# Design review: a helical minibinder against MraZ

Target, the transcriptional regulator MraZ: MFRGVSLVNLDAKGRLAVPARYRERLRAACDSQLVVTVDRDRCLLLYPESEWDTIERKLAALPAFDATARAIQRLYIGNAQDVEMDAQGRILLPQHLRDFATLDKRVAFVGQGAKFELWDELAWNARTVAALNDTAIDELAAAAGLGSFTL

Starting design, a 68-residue minibinder: SRFAYALGHYDLAEASYQEMVAQRKDHEANPENYSEEEYEDVLFLEQYYFGKMERLIARMERILREAQ

A model of the two together, with the target as the first chain:
Amino acid sequence: MFRGVSLVNLDAKGRLAVPARYRERLRAACDSQLVVTVDRDRCLLLYPESEWDTIERKLAALPAFDATARAIQRLYIGNAQDVEMDAQGRILLPQHLRDFATLDKRVAFVGQGAKFELWDELAWNARTVAALNDTAIDELAAAAGLGSFTL
Amino acid sequence: SRFAYALGHYDLAEASYQEMVAQRKDHEANPENYSEEEYEDVLFLEQYYFGKMERLIARMERILREAQ
């Protein structure tokens, strides 16, 4: 399980360092082989290769007669790129993916269970502020029987 | 090993590719059973898995060169 948020620098060539706490696990689990793709939220998704293979099979099995399913498949699979974490713990993000997520000098590197999310820092901060003000989270918690939801 | 890891992924990609090839042939022999969009989806996935096989071959070749 990957958890937590780290702010990392993206250099002019498009490299960033994977947070040090994840590096040994990634070397052991997937030989430093990762896959990056896009998400509808205008961030990047970064998967260990073994986890990506699971996601890929699920996407490939979506019903081809459904226009929404085809669009999702083409979005995620069509934009998928292999990236390898180097000996210094860095990955190189392709230019067109950096453009998609509007990544600049600072990237929020977010652990999200079996994968990571890469956000522009400003976009990540804006998302956090919006979530803190969103009453839909409270309504969903109440509907799910979490009437006194506290963290 | 690194080579065995890559070979295992190659075998999975090759199996997926052959399934897409079989589906493509079925679409071409029985076009009345499918829409154009369904056929295009099979072509997309066939090309995706073929490309994945090519990249895995290149990775395995690199691993062998680095072992020398």

The site on MraZ combined an acidic stretch (D31, E49, D53, E56, D82 and E84) with a less polar patch around A60, I77 and G78, bordered by R70, Q73 and R74. The binder met it mainly through its second helix, with additional contacts from the beginning of its first. All structures and binding changes described here were computed from predicted interfaces, and none was measured.

## Trial 1: R59→N

What R59→N did was sharply reduce predicted binding. In the starting design, R59 on the binder's second helix lay against target Q33 and formed a salt bridge with E49. Asparagine is neutral and much shorter, so it probably could not replace that pairing. The variant could not be placed reliably on the target and was dropped.

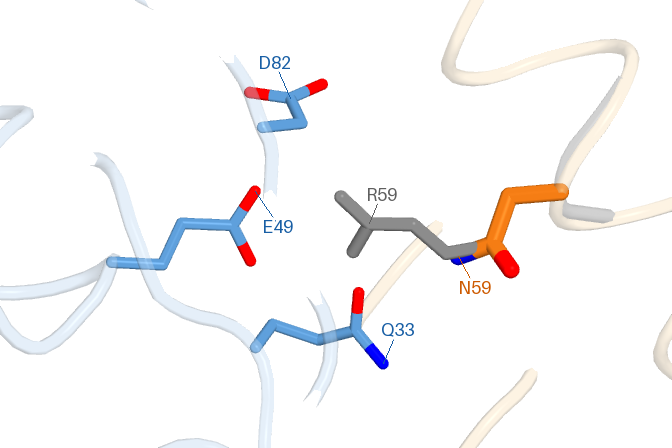
R59→N overlaid on the earlier pose, with the old side chain in gray, the new one in orange and target Q33, E49 and D82 in blue. Throughout, dashed lines are the polar contacts of just the one model drawn; a bond that most other predictions lack is treated as absent in the text.

## Trial 2: R2→Y/Y49→Q

Under R2→Y/Y49→Q, predicted affinity fell steeply. Binder R2, at the start of the first helix, had formed a salt bridge with target D31, while binder Y49 on the second helix had rested against target E56. The pair removed both a positive charge and an aromatic face. No trustworthy pose emerged, and either loss could have been responsible.

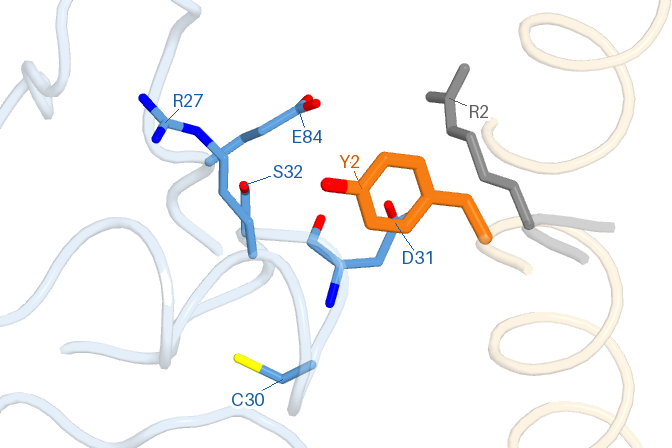
R2→Y overlaid on the earlier pose, near target C30, D31 and E84.

## Trial 3: R2→E/L45→E

R2→E/L45→E rendered the binder far less sticky toward MraZ in the model. Glutamate at binder position 2 would face target D31 with a like charge. At position 45 it would put a carboxylate where leucine had fitted against target A60 and Q73. Repulsion and the cost of burying a charge were both plausible causes, though the variant's placement was too uncertain to check them.

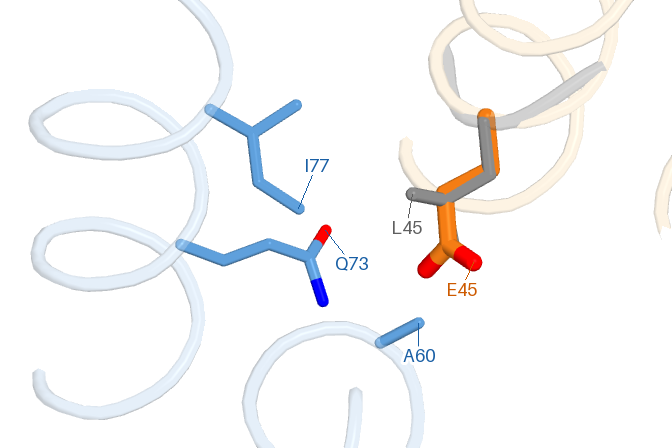
L45→E superimposed on the earlier pose, with target A60, Q73 and I77.

## Trial 4: D41→N/Y48→N

The effect of D41→N/Y48→N was to reduce predicted binding. Binder D41 had touched target A64, and binder Y48, midway along the second helix, had hydrogen-bonded to target W52 and E56 while leaning on I77. Asparagine would struggle to fill the space of that ring, which made position 48 the likelier cause. The substitutions were not separated, however, and the variant had no dependable pose.

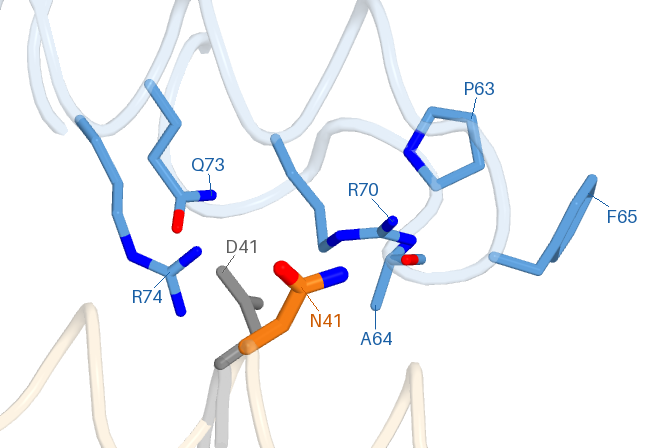
D41→N overlaid on the earlier pose, near target A64, R70, Q73 and R74.

## Trial 5: Y5→F/L45→S

Under Y5→F/L45→S, computed affinity dropped a long way. Binder Y5 had lain over target C30 and D31 and hydrogen-bonded to E49, a bond that phenylalanine cannot make. Serine at binder position 45 gave up most of the nonpolar bulk that had met target A60 and Q73. With no reliable structure for the complex, the damage could not be divided between them.

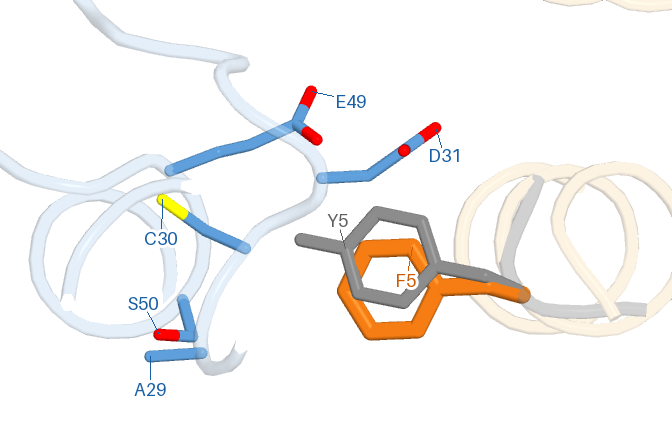
Y5→F superimposed on the earlier pose, with target C30, D31 and E49.

## Trial 6: F44→L/K52→Y

F44→L/K52→Y made the modelled binder much less sticky. Binder F44 had covered target R74, I77 and G78, and binder K52 had formed salt bridges with target D53 and E56. Leucine offered a smaller surface than the ring, and tyrosine offered the acids no charge. Either could have unsettled the interface, whose new arrangement remained unresolved.

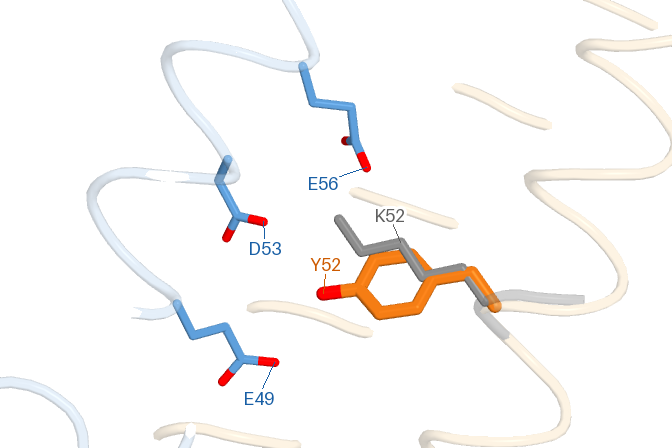
K52→Y overlaid on the earlier pose, with target E49, D53 and E56.

## Trial 7: Y5→H

What Y5→H did, basically, was leave predicted binding as it was. Histidine kept the binder's contact with target C30 and D31 but lost the hydrogen bond to E49. That bond therefore seemed dispensable as long as a ring remained, which indirectly cast suspicion on L45→S in trial 5. The starting design was still the best design so far.

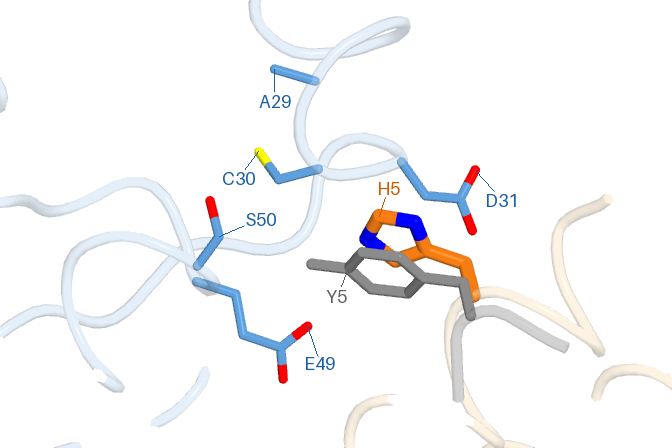
Y5→H beside target C30, D31 and E49.

## Trial 8: E37→Q/E38→L

With E37→Q/E38→L, predicted affinity went down. Early in the binder's second helix, E37 had touched target R70, and E38 had lain against target A64 and F65. Leucine might have been expected to suit those nonpolar neighbours, but the pair also removed negative charge near the site's basic edge. The predicted pose was too doubtful to establish a cause.

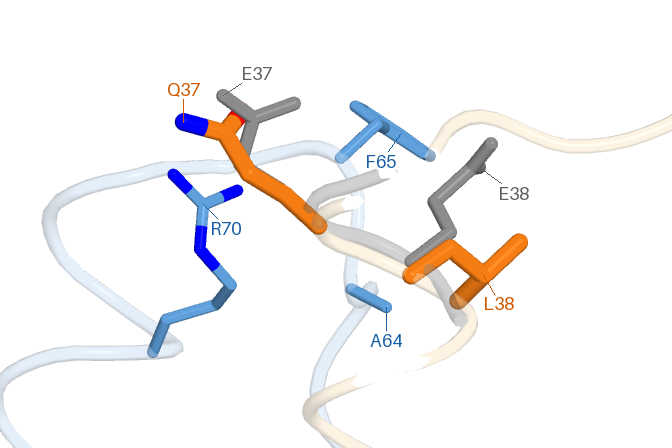
E37→Q/E38→L with target A64, F65 and R70.

## Trial 9: H9→R

H9→R rendered the binder stickier in the prediction. On the first helix, histidine had touched target E49 and hydrogen-bonded to D53. Arginine kept the E49 contact and formed a salt bridge with D53. A long, dependably positive side chain apparently suited these acids better than a mostly neutral ring. The substitution was carried forward into the best design so far.

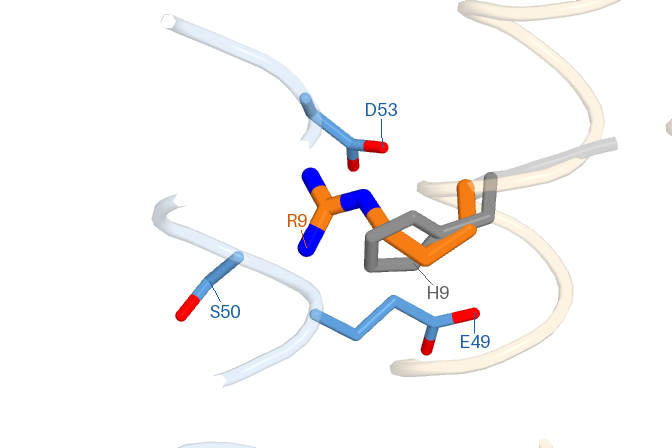
H9→R facing target E49, S50 and D53.

## Trial 10: M20→K/D41→N

What M20→K/D41→N did was boost predicted binding. Binder M20, on the first helix, had made no lasting contact, and lysine only grazed target A60. Binder D41, which in the best design so far touched target R70 and formed a salt bridge with R74, became an asparagine that stayed against R70 and hydrogen-bonded to Q73. Elsewhere, binder R59 gained a hydrogen bond to target Q33, and binder L45 lost contact with target Q73.

A neutral amide may have fitted this edge better despite the lost salt bridge, or the added positive charge may have helped against a largely acidic site. Neither substitution was tested alone, and both were carried forward.

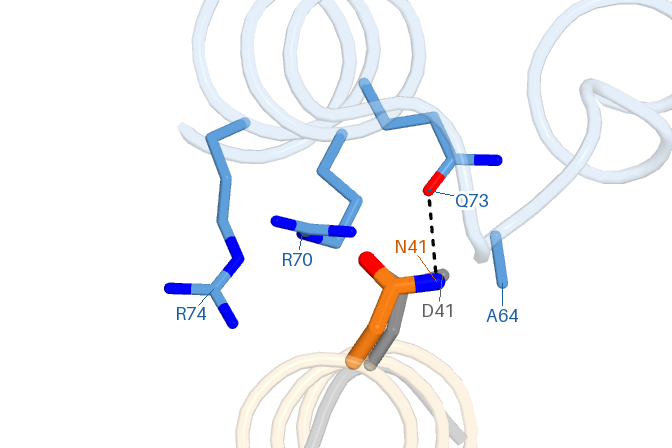
D41→N among target A64, R70, Q73 and R74.

## Trial 11: N41→H

Under N41→H, computed affinity held steady. Histidine preserved the contact with target R70 and the hydrogen bond to Q73, and also rested against Q73. Nearby, binder E37 lost touch with target R70, as did binder E38 with target A64. The gains and losses may have cancelled, and asparagine was retained.

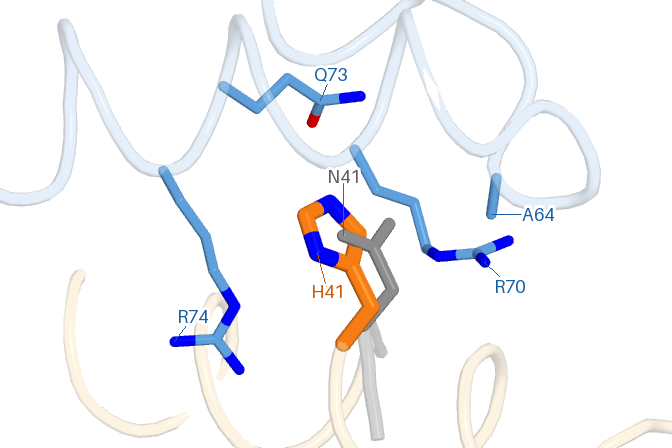
N41→H among target A64, R70, Q73 and R74.

## Trial 12: R9→N/Y48→H

R9→N/Y48→H left the modelled binder about as sticky as before. Binder R9, by then paired with both target E49 and D53, gave way to an asparagine that hydrogen-bonded to E49. Binder H48 kept tyrosine's hydrogen bond to target E56 and its contact with I77, but lost the bond to W52. Binder Y49 also reached target A60, while binder E37 slipped off target R70. Both substitutions could have been harmless, or one could have offset the other. The pair was not adopted.

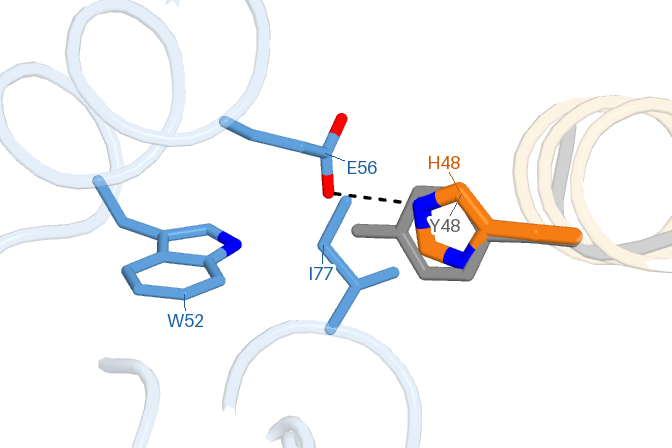
Y48→H with target W52, E56 and I77.

## Trial 13: R2→K

R2→K essentially left predicted binding unchanged. Lysine reproduced arginine's contact and salt bridge with target D31, suggesting that either positive side chain could serve here. Binder E37 lost its contact with target R70 and binder R59 its hydrogen bond to target Q33, at no evident net cost. Arginine stayed.

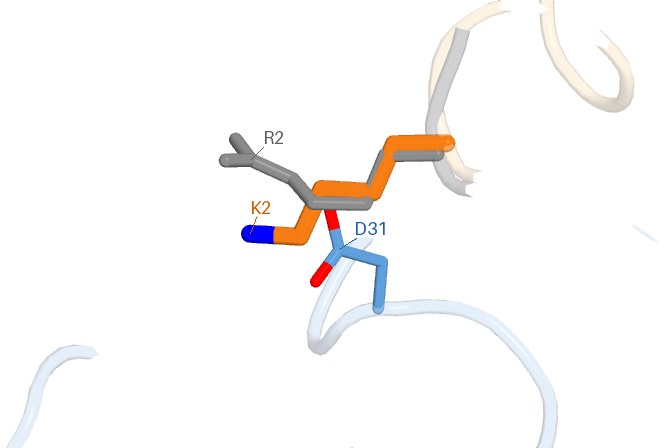
R2→K beside target D31.

## Trial 14: Y48→F/R59→P

Under Y48→F/R59→P, predicted affinity plunged. Phenylalanine lacked the hydroxyl through which binder Y48 had bonded to target W52 and E56. Proline could not replace binder R59's links to target Q33 and E49, and it risked distorting the second helix. No credible pose was found. Trial 1 had shown that replacing R59 alone could be very costly, so this result said little about phenylalanine at position 48.

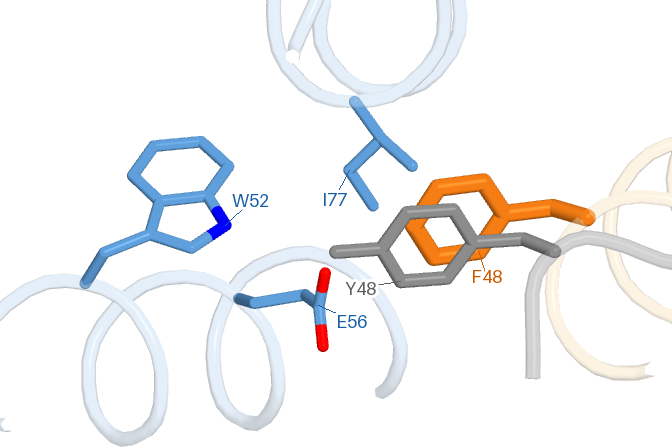
Y48→F overlaid on the earlier pose, with target W52, E56 and I77.

## Trial 15: R9→H/D11→N

R9→H/D11→N made the binder no more or less sticky in the model. Histidine returned to touching target E49 and hydrogen-bonding to D53, without arginine's salt bridges. Binder position 11 had no persistent target contact before or after, while binder Y5 gained a hydrogen bond to the backbone of target C30. Given trial 9, a loss might have been expected. Removing the negative charge of D11 may have compensated, but the contacts did not settle the matter, and neither substitution was kept.

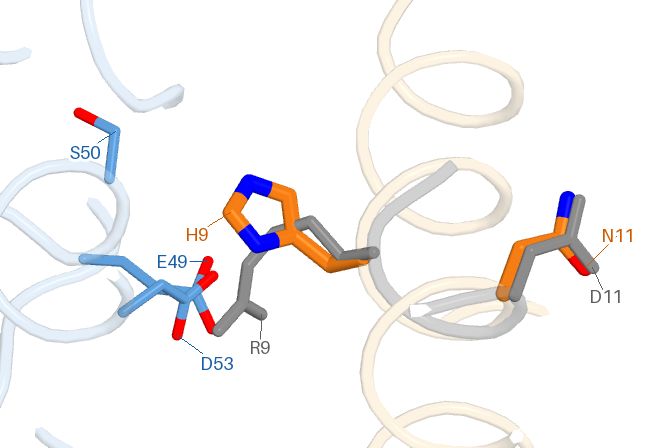
R9→H/D11→N with target E49, S50 and D53.

## Trial 16: Y48→H/Y49→F

What Y48→H/Y49→F did was greatly boost predicted binding. Binder H48 again held target E56 and I77 while giving up the hydrogen bond to W52. Binder F49 lay against target A60 as well as E56, where tyrosine had met only E56. On the binder's first helix, K20 gained a hydrogen bond to the backbone of target A60, and R9 picked up target S50 while losing its salt bridge with E49.

A smaller ring beside a less polar one may have let the helices settle more snugly around target A60. Y48→H had brought no net gain alongside R9→N, and Y49→F was never tried alone, so the credit belonged to the pair. Both were carried into the best design so far.

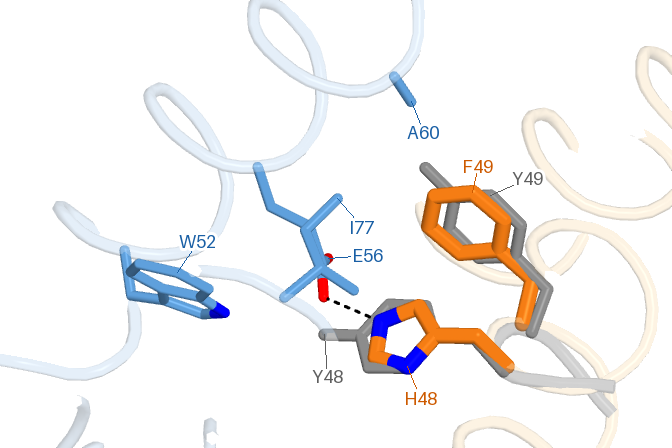
Y48→H/Y49→F against target W52, E56, A60 and I77.

## Trial 17: N41→Q

With N41→Q, computed affinity went down. Glutamine kept the contact with target R70 and the hydrogen bond to Q73, and added a bond to R74, while binder R9 lost touch with target S50. The local contacts did not explain the decline. The longer, more flexible side chain may have cost more to hold in place than the new bond returned. Asparagine stayed.

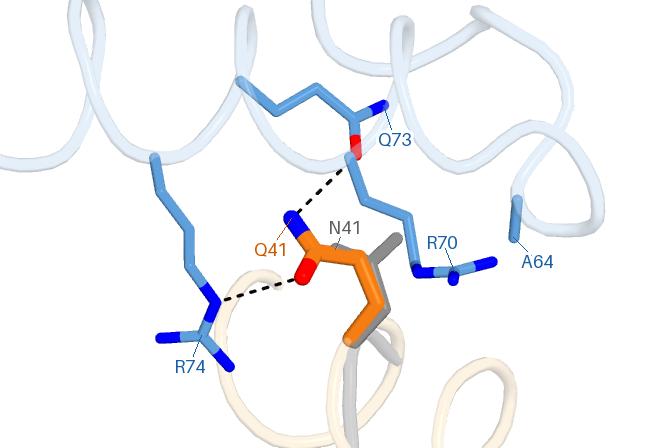
N41→Q among target A64, R70, Q73 and R74.

## Trial 18: Q47→E/K52→L

Q47→E/K52→L rendered the binder far less sticky in the prediction. Binder position 47 made no stable contact in either form. At position 52, leucine lost lysine's salt bridges with target D53 and E56 and only brushed E56. Binder R9 shifted from target S50 toward E49 and D53, and binder L45 came away from target A60. Losing the lysine was the likeliest cause, consistent with trial 6, although the added glutamate could also have been unfavorable near an acidic surface.

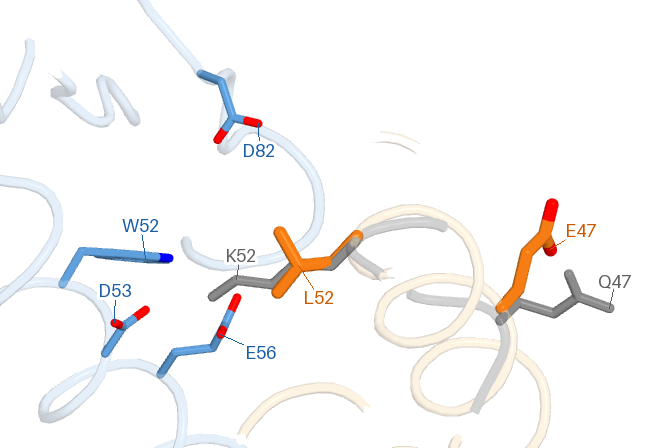
Q47→E/K52→L with target W52, D53, E56 and D82.

## Trial 19: R2→K/F44→N

The effect of R2→K/F44→N was to cut predicted binding severely. Binder R2 had paired with target D31, and lysine had done the same without penalty in trial 13. Suspicion therefore fell on F44→N, which put a small polar amide where a broad ring had covered target R74, I77 and G78. The variant could not be positioned with any certainty and was set aside.

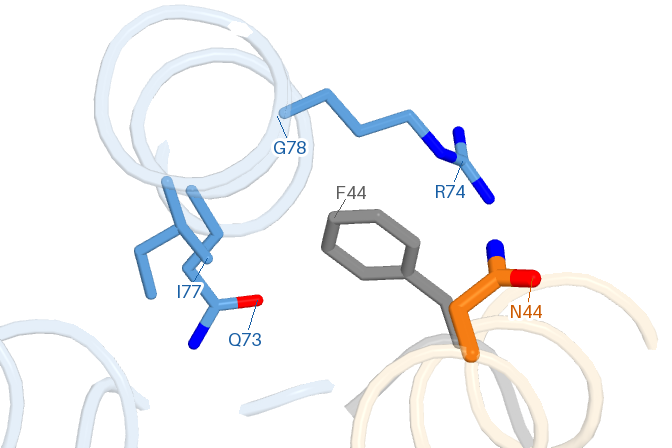
F44→N superimposed on the earlier pose, with target Q73, R74, I77 and G78.

## The final design: H9→R/M20→K/D41→N/Y48→H/Y49→F

The best design overall came from trial 16: SRFAYALGRYDLAEASYQEKVAQRKDHEANPENYSEEEYENVLFLEQHFFGKMERLIARMERILREAQ

It combined the substitutions from trials 9, 10 and 16. Its interface was modelled with confidence, and its predicted binding was far better than that of the starting design.

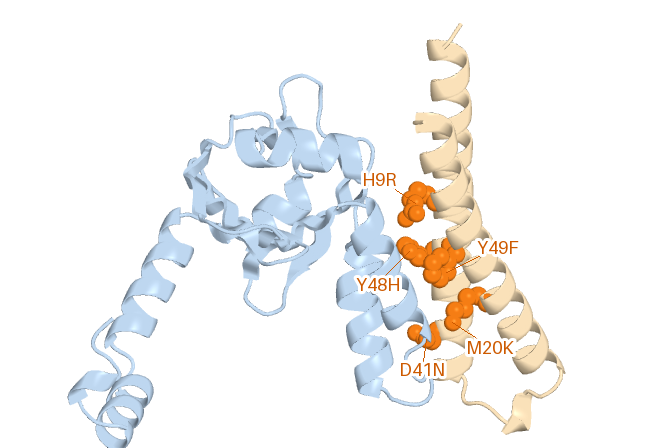
The final complex, with MraZ in pale blue, the binder in pale orange and the side chains that differ from the start as orange spheres.

## What MraZ wants from a binder

The predictions favored positive side chains along the target's acidic stretch: binder R2 opposite target D31, R9 opposite D53, K52 between D53 and E56, and R59 opposite E49. The evidence was most direct for R59 and suggestive for K52. Position 2 accepted lysine, and position 9 benefited from arginine but tolerated histidine or asparagine in combination with other substitutions. Binder R55 paired with target D82 but was never varied.

In the middle of the interface, they favored nonpolar bulk, with binder F44 over target I77 and G78, and binder L45 and F49 against target A60. The best combination placed H48 beside F49, supplying a compact ring that still hydrogen-bonded to target E56. Toward the edges, tyrosine or histidine served at binder position 5, and asparagine or histidine at position 41 bonded to target Q73. Binder K20 reached the backbone of target A60, though its own contribution was not isolated.

The predictions disfavored shortening R59 to asparagine and lengthening N41 to glutamine. From paired substitutions, and so less certainly, they also argued against losing the positive charge at binder positions 2 or 52, making positions 44 or 45 smaller or polar, replacing E37 and E38 together, and putting proline in the second helix.